Target, C-deglycosylation enzyme beta subunit (Bacillota; possibly one domain of it): MGFAMRMNFVDVVVDDSLKNYHVDGKNMGYQFDIRLSYYRGHFLSVIDEFAVKVDGFEVPSERIKFCLNGKEFSPVEFDKCYTEFWQAIKPATIRVCFPGGLPKGEHDIDVVLFFRSPYMPIGPDHQYMPVDSCGSKRLTITD
Starting binder, an 82-residue minibinder: QIDLEKLSEKELDKILQKQMKEQFFDRLVEGIREGKFPGVKESEARSLVDEISDKVFAGEELSEKQFRLFSLVFSRYPEVLQ

Predicted structure:
């Protein structure tokens, strides 16, 4: 990715959002919340790059569910999600399939997120300003 | 720092335009004046960039010539203006 405008409207990784999740009583993995670093909502189809590292380990995209508006998406499907709107300030939940979850304690969350914003056209043929919405935070599993 | 719940969209647009000016357009003028973009006339840096930024802020389409300069800048901007 070349130039992308970095904006500081909101923190991307949401404080205190890291927790394990259970399905039918079994710990199936962990989750945390993220927001776009902008003051306007965007359709998921404008996302150009999305990746997650936890404790330095890159999470394969097939283990990720992007949860928004009561629906789940795979990151590889974002370019086809032109009707799915991510509202400003509203968190999306990133669920990671990792049976057994994360151990209690601190974990480093790193999110790569780049999108194009149609609110900032910069050329013909729907060329839009690239935005850097990456974020990193140390979060805690407390139980 | 920015309270998105208390500011109107027009007020947020002003903040965004200021950030774009500071992070990108002003630094682009400096880069052109320092000769970091061969083929771009250094004495015209401010007027050229102001014309482009005015169109971007207004949501207007750039001319073909302006777009080609802008595209070149995007490919080189992290290298030049880090």
């Amino acid at each position: 990715m070349g130039f992308a405008m970095r904006m500081n409207f909101v923190d991307v990784v949401v404080d205190d959002s890291l927790k394990n999740y259970h399905v039918d009583g079994k710990n199936m993995g962990y989750q945390f919340d993220i927001r776009l670093s902008y003051y306007r909502g965007h359709f998921l189809s404008v996302i150009d790059e999305f990746a997650v590292k936890v404790d330095g380990f890159e999470v394969p995209s097939e283990r990720i569910k992007f949860c928004l508006n009561g629906k789940e998406f795979s990151p590889v499907e974002f370019d086809k999600c032109y009707t799915e709107f991510w509202q400003a300030i509203k968190p999306a939940t990133i669920r990671v399939c990792f049976p057994g979850g994360l151990p209690k304690g601190e974990h480093d969350i790193d999110v790569v997120l780049f999108f194009r914003s149609p609110y900032m056209p910069i050329g013909p043929d729907h060329q839009y300003m690239p935005v850097d919405s990456c974020g990193s935070k140390r979060l805690t599993i407390t139980d | 720092q920015i309270d998105l719940e208390k500011l109107s969209e027009k007020e947020l647009d002003k903040i965004l335009q200021k950030q774009m000016k500071e992070q990108f357009f002003d630094r682009l003028v400096e880069g052109i004046r320092e000769g970091k973009f061969p083929g771009v006339k250094e004495s015209e840096a401010r007027s050229l960039v102001d014309e482009i930024s005015d169109k971007v802020f207004a949501g207007e389409e750039l001319s073909e010539k302006q777009f080609r300069l802008f595209s070149l800048v995007f490919s080189r901007y992290p290298e030049v203006l880090q």

The site on the target is a largely greasy surface with a few charged and polar spots. It takes in the N-terminal stretch from G2 to V10, the loop Y38–R40, I89, the loop running from M120 towards P130, and the strand residues E49 and F114. The starting binder covers it with helix 1, parts of helices 2 and 3, and loops at both ends.

Every structure here is modelled, and every statement about binding is a prediction resting on a score computed from that model, not a measurement.

Each trial starts from the current lead, which at first is the starting binder.

## Trial 1: E9H + L16Q

What is modelled here is E9H + L16Q, and it appears to impair binding to the target. The current lead stays. In the lead, both residues sit on the binder's helix 1: E9 forms a salt bridge with target R40, and L16 is packed among target M7, F9, Y38, Y39 and M120. The new contacts are not resolved with confidence. A likely factor is glutamine's polar group in a greasy pocket, though the two swaps can't be separated.

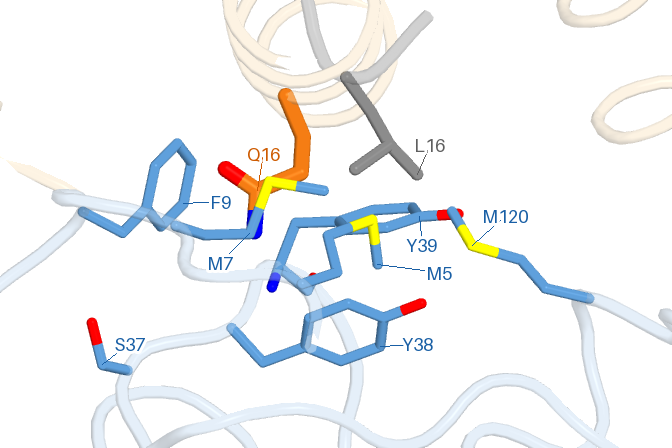
Close-up of L16Q, with the old side chain gray, the new one orange, and target residues M5, M7, F9, S37, Y38, Y39 and M120 blue. Dashes in these pictures mark polar contacts in a single prediction; some don't hold up in repeat predictions, and the text doesn't count them.

## Trial 2: Q23D + F67E

With Q23D + F67E, the predicted interaction is undermined, and the lead is kept. Binder Q23, on helix 1, H-bonds to the backbone of target R6. Binder F67, on helix 3, packs on target G123, P124 and Q127. No dependable contacts are modelled for the replacements. Glutamate probably suits position 67 poorly because it trades a greasy ring for a charge, but Q23D may share the blame.

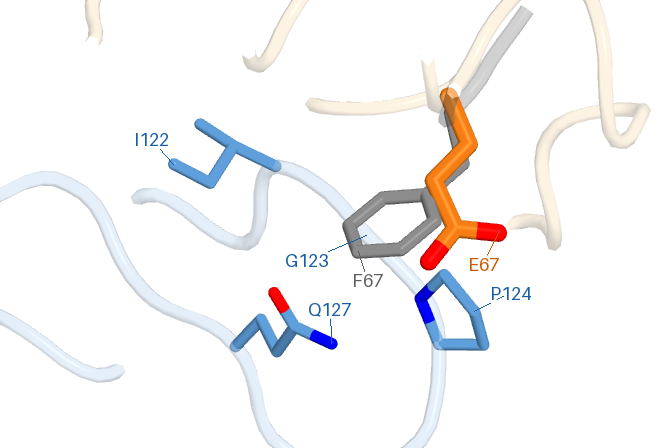
F67E laid onto the earlier design's pose, beside target I122, G123, P124 and Q127.

## Trial 3: M20I + F74I

What M20I + F74I does to binding, by prediction, is weaken it. The lead is unchanged. M20 on helix 1 packs on target M5 and M120. F74, in the loop after helix 3, packs on target F3, I122, M129 and P130. Both new side chains are still greasy, so polarity isn't the issue. Isoleucine is smaller than phenylalanine and may fill less of the space at 74. The model doesn't settle where either one lands.

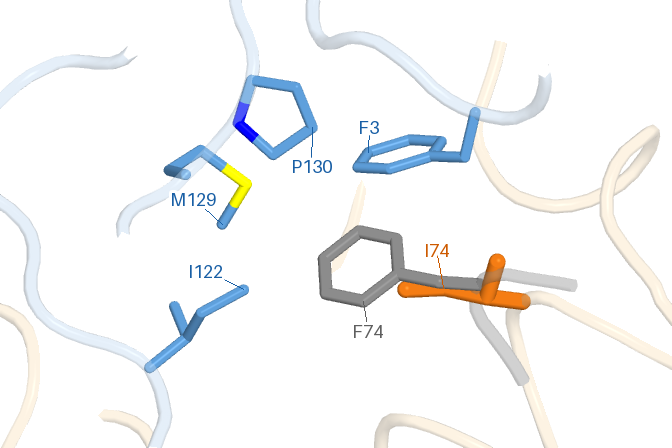
Close-up of F74I with target F3, I122, M129 and P130.

## Trial 4: D13V + Q23E + V56I

Carrying D13V + Q23E + V56I, the binder is expected to attach to the target less firmly, so the lead holds. D13, on helix 1, H-bonds to target Y39 and forms a salt bridge with target R40. Q23 holds the backbone of R6, and V56 on helix 2 packs on I122. Valine can make neither of D13's polar contacts, which plausibly hurts. With three swaps together and an unclear pose, V56I can't be judged from this trial.

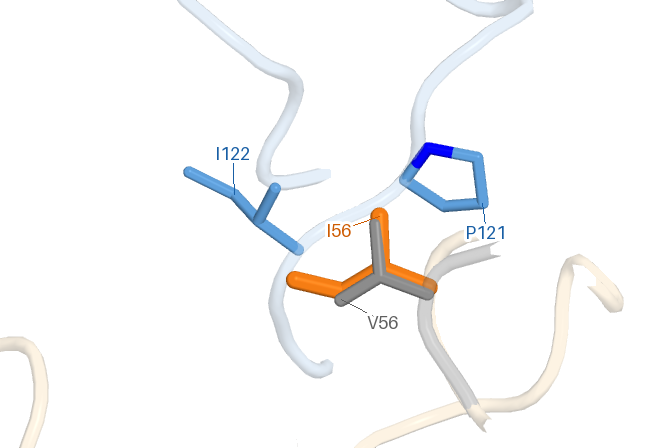
V56I laid onto the earlier design's pose, near target P121 and I122.

## Trial 5: D13S + M20N

Scored D13S + M20N. Predicted verdict: loss. The lead remains as it was. D13 again gives up its place opposite target Y39 and R40, and M20 its packing on target M5 and M120. Serine carries no charge to pair with R40, a probable part of the drop. Asparagine also brings polarity to a greasy spot, and nothing here divides the effect between them.

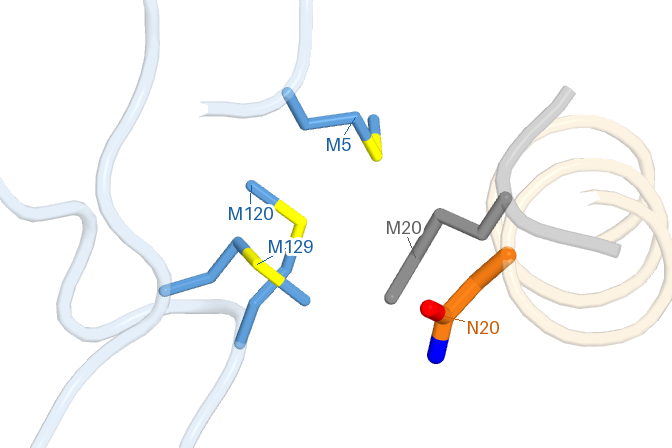
M20N laid onto the earlier design's pose, with target M5, M120 and M129.

## Trial 6: D13Y + L16I + Y77W

The D13Y + L16I + Y77W variant is set against the current lead, and its predicted binding is inferior. The lead stays. Tyrosine at 13 loses the negative charge that faces target R40, a likely cost. L16I keeps a greasy side chain of the same size but a different shape, in the pocket lined by M7, F9, Y38, Y39 and M120. Y77, in the C-terminal loop, has no steady target contact to lose. The variant's own contacts are uncertain.

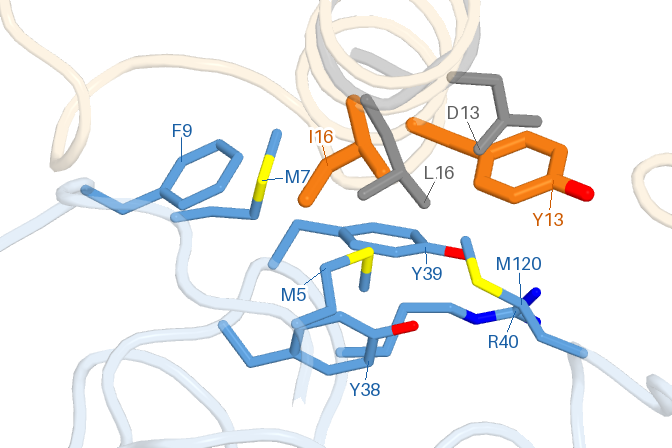
Close-up of L16I and D13Y with target M5, M7, F9, Y38, Y39, R40 and M120.

## Trial 7: F67Y + E79N

What is modelled in this trial is F67Y + E79N, and it appears to enhance binding to the target. This pair is carried forward as the current lead. F67 packs on target G123, P124 and Q127; Y67 instead packs on I122 and H-bonds to Q127. Tyrosine keeps the aromatic ring and adds a hydroxyl, which may be what helps. Position 79 has no steady target contact before or after, but no trial tests F67Y without E79N.

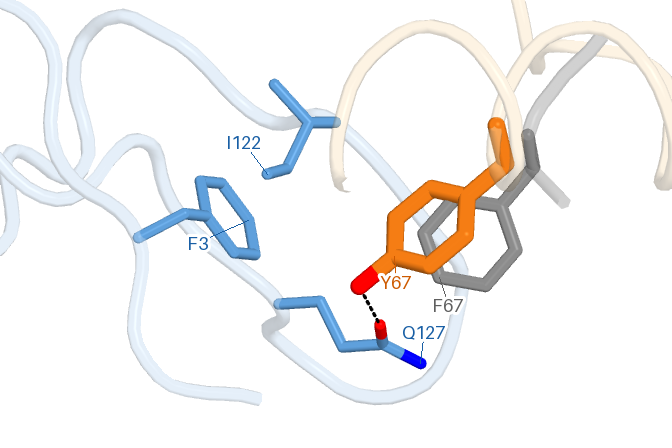
Close-up of F67Y, the old binder laid onto the new pose, with target F3, I122 and Q127.

## Trial 8: E61P + R76K

With E61P + R76K, the interaction is predicted to be badly undermined. The lead stays. R76, in the C-terminal loop, does a lot: its backbone pairs with that of target G2, its side chain forms a salt bridge with target E49, and it packs on G2, F3, A4 and F114. Lysine keeps the positive charge but not arginine's broad, flat head, which may matter here. E61 makes only slight contact with P124, though proline there could contribute to the loss.

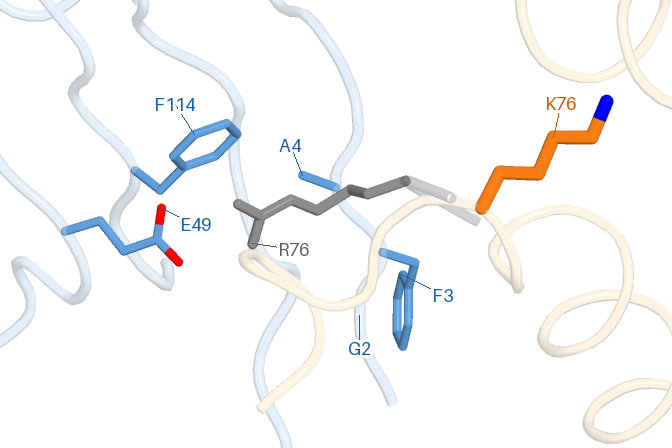
R76K laid onto the earlier design's pose, with target G2, F3, A4, E49 and F114.

## Trial 9: L12M + D13E

What L12M + D13E does to predicted binding is weaken it greatly, and the lead is kept. L12 packs on target F9 and Y39, next to D13 with its contacts to Y39 and R40. Both swaps are conservative: methionine is still greasy and glutamate still negative. Keeping the character of the side chain is evidently not enough in this model. Glutamate's extra length may fit badly, but L12M is an equal suspect.

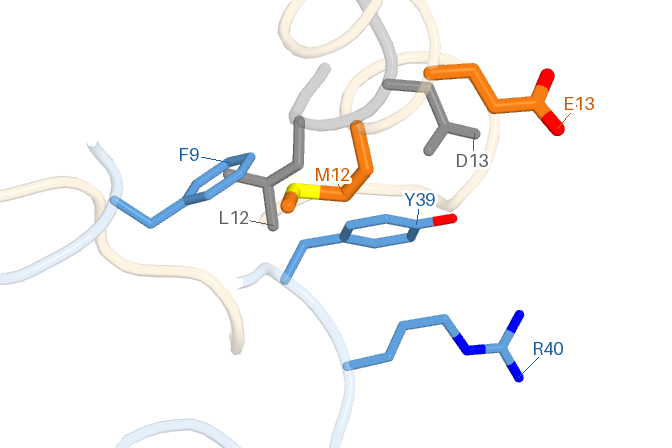
Close-up of L12M and D13E with target F9, Y39 and R40.

## Trial 10: E5K + L12N + L16F

Carrying E5K + L12N + L16F, the binder is expected to attach to the target far less firmly. The lead is untouched. L12 and L16 both face the greasy patch around target F9 and Y39, while E5, in the N-terminal loop, only grazes I89. Asparagine is polar where L12 was greasy, a probable cost. L16F stays greasy but is bulkier, and its share of the loss is unknown.

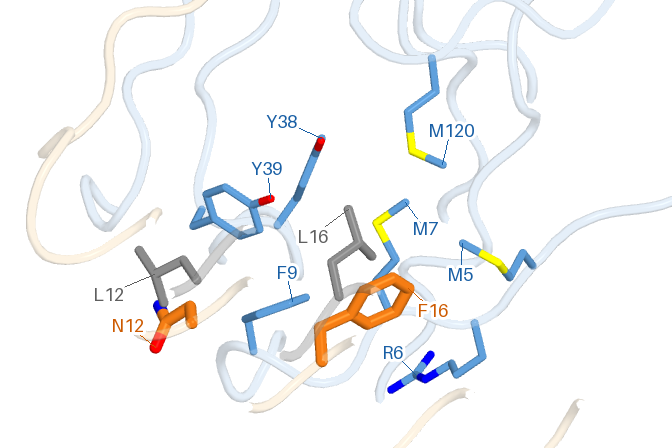
L16F and L12N laid onto the earlier design's pose, with target M5, R6, M7, F9, Y38, Y39 and M120.

## Trial 11: R27Y + F70I

Scored R27Y + F70I. Predicted verdict: gain. Both swaps join the current lead. R27, near the end of helix 1, hardly meets target A4, whereas Y27 packs on target F3, plausibly a good match of ring to ring. On helix 3, F70 gives up packing on F3 and M129, and I70 makes only light contact with I122. Elsewhere, Q19 gains an H-bond to N8 and Q23 packs on F3, while Y67 loses its packing on I122.

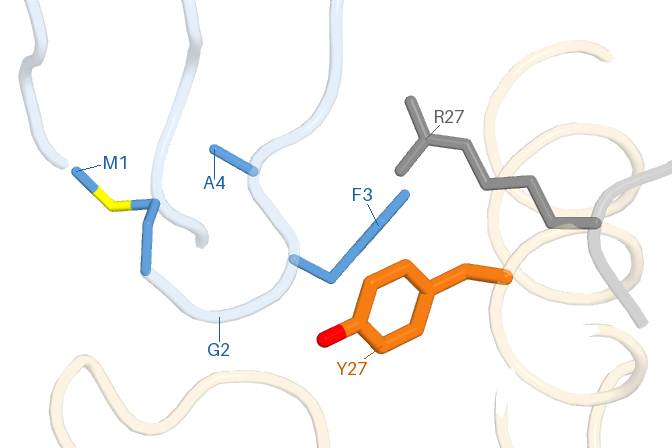
Close-up of R27Y with target M1, G2, F3 and A4.

## Trial 12: E9Y + D13E + Q23L

The E9Y + D13E + Q23L variant is set against the current lead, and its predicted binding is far inferior. The lead stays. E9 and D13 both form salt bridges with target R40, and Q23 H-bonds to the backbone of R6. Leucine can't make that H-bond, which is one likely loss. E9Y also removes a charge facing R40, so the damage can't be assigned to one position.

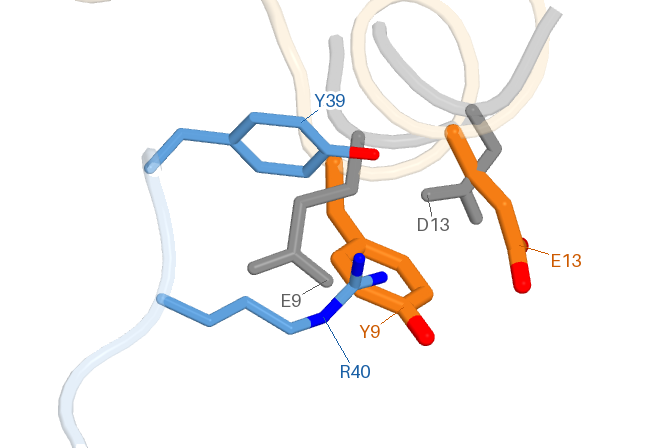
E9Y and D13E laid onto the earlier design's pose, with target Y39 and R40.

## Trial 13: L4I + G39D + V56I

What is modelled now is L4I + G39D + V56I, and it appears to enhance binding to the target. All three go into the current lead. I4, in the N-terminal loop, keeps L4's packing on target F9, Y39 and I89. I56 keeps M120 but drops I122, and position 39 has no steady contact either way. Y67 and I70 now pack on I122, while F24 and V73 lose F3. The contacts don't clearly explain the gain.

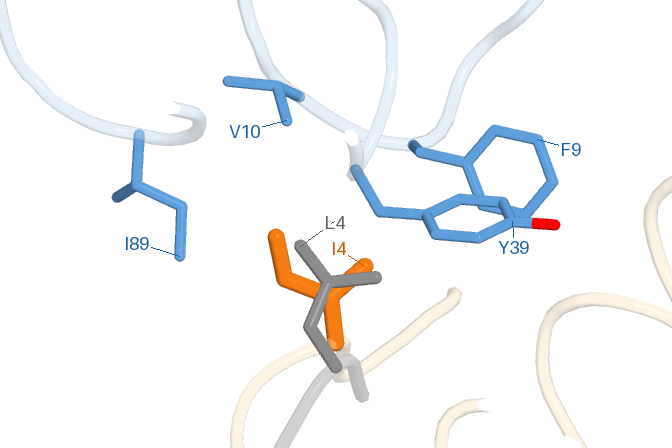
Close-up of L4I with target F9, V10, Y39 and I89.

## Trial 14: E30M + I70Q + Y77H

With E30M + I70Q + Y77H, the interaction is predicted to be heavily undermined, and the lead holds. Yet the swapped positions look no poorer: Q70 still packs on target I122 and adds an H-bond to its backbone, H77 packs on F114, and position 30 stays clear of the target. Y67, however, loses its packing on I122 and G123, and Q19 loses F9. These shifts don't fully account for so large a drop.

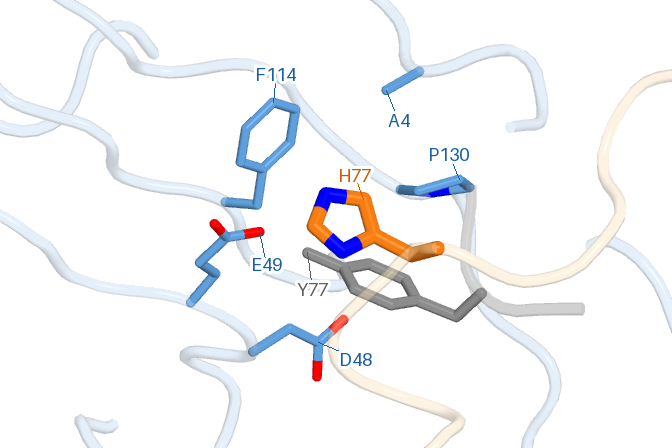
Close-up of Y77H with target A4, D48, E49, F114 and P130.

## Trial 15: L12F + S71K

What L12F + S71K does to predicted binding is weaken it greatly. The lead remains. F12 packs on target Y38, Y39, R40 and Y119 but loses F9 and the backbone H-bond that L12 makes to Y39. Next to it, D13 loses its H-bonds to Y39. The bulkier ring may be crowding this stretch. K71 gains an H-bond to Q127, which evidently doesn't make up for the rest.

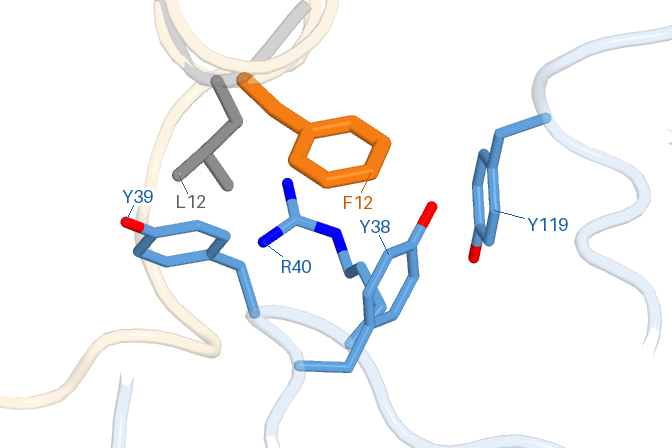
Close-up of L12F, the old binder laid onto the new pose, with target Y38, Y39, R40 and Y119.

## Trial 16: L16R + V80I

Carrying L16R + V80I, the binder is expected to attach to the target far less firmly, and the lead is kept. L16 now packs on target M5, M7, F9, Y38, Y39 and M120, the most crowded greasy spot in the interface. Arginine would put a positive charge there, the likeliest problem. V80 only brushes Q127, so V80I seems the smaller change, though it isn't tested alone.

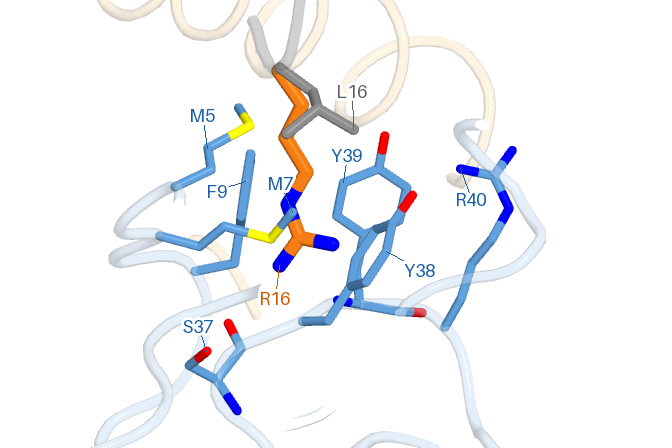
L16R laid onto the earlier design's pose, with target M5, M7, F9, S37, Y38, Y39 and R40.

## Trial 17: Q23A + Y67W

Scored Q23A + Y67W. Predicted verdict: a large loss. The lead stays. Alanine can't replace Q23's side-chain H-bond to the backbone of target R6, a probable cost. W67 still packs on G123 and P124 but loses I122. The backbone H-bonds from L12 and D13 to Y39 disappear too, as does Q19's H-bond to N8. Which swap does more harm is open.

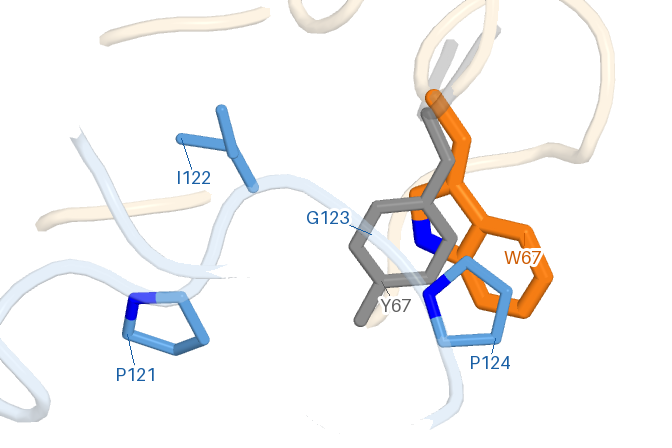
Close-up of Y67W with target P121, I122, G123 and P124.

The best design overall is therefore the lead set in trial 13, predicted to bind far better than the starting binder. It carries L4I, R27Y, G39D, V56I, F67Y, F70I and E79N.

Final design: QIDIEKLSEKELDKILQKQMKEQFFDYLVEGIREGKFPDVKESEARSLVDEISDKIFAGEELSEKQYRLISLVFSRYPNVLQ

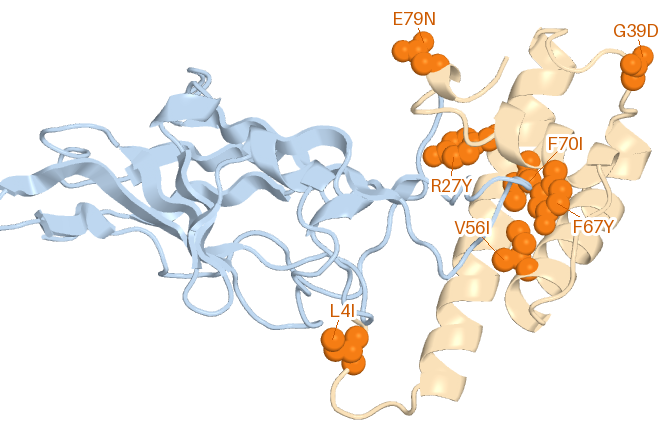
The whole final complex, with the target pale blue, the binder pale orange, and the side chains that differ from the start shown as orange spheres.

## What this target wants from a binder

The predictions favor a greasy face on helix 1 with acidic and polar residues placed around it. Leucine at 12 and 16 covers target F9 and Y39; every set that replaces either one scores worse, whether the newcomer is polar, charged or just a different greasy shape. Methionine at 20 and phenylalanine at 74 also look worth keeping, on thinner evidence.

Opposite target R40, keep E9 and D13. Valine, serine, tyrosine and even glutamate at 13 all come with losses, though always alongside other swaps. Keep Q23 for the backbone of R6: aspartate, glutamate, leucine and alanine all appear in losing sets. Keep R76 for E49 and its neighbors, since lysine's charge alone doesn't seem to suffice.

Near I122 to Q127, an aromatic at 67 suits the surface, with tyrosine favored over phenylalanine; glutamate and tryptophan arrive in losing sets that also alter Q23. Tyrosine at 27 and isoleucine at 70 come in together with a gain, so their credit is shared. Isoleucine at 56 appears in both a losing and a winning set, and so teaches little by itself.

Above all, avoid putting charge or polarity into the greasy center, and don't assume that a similar side chain will do the same job.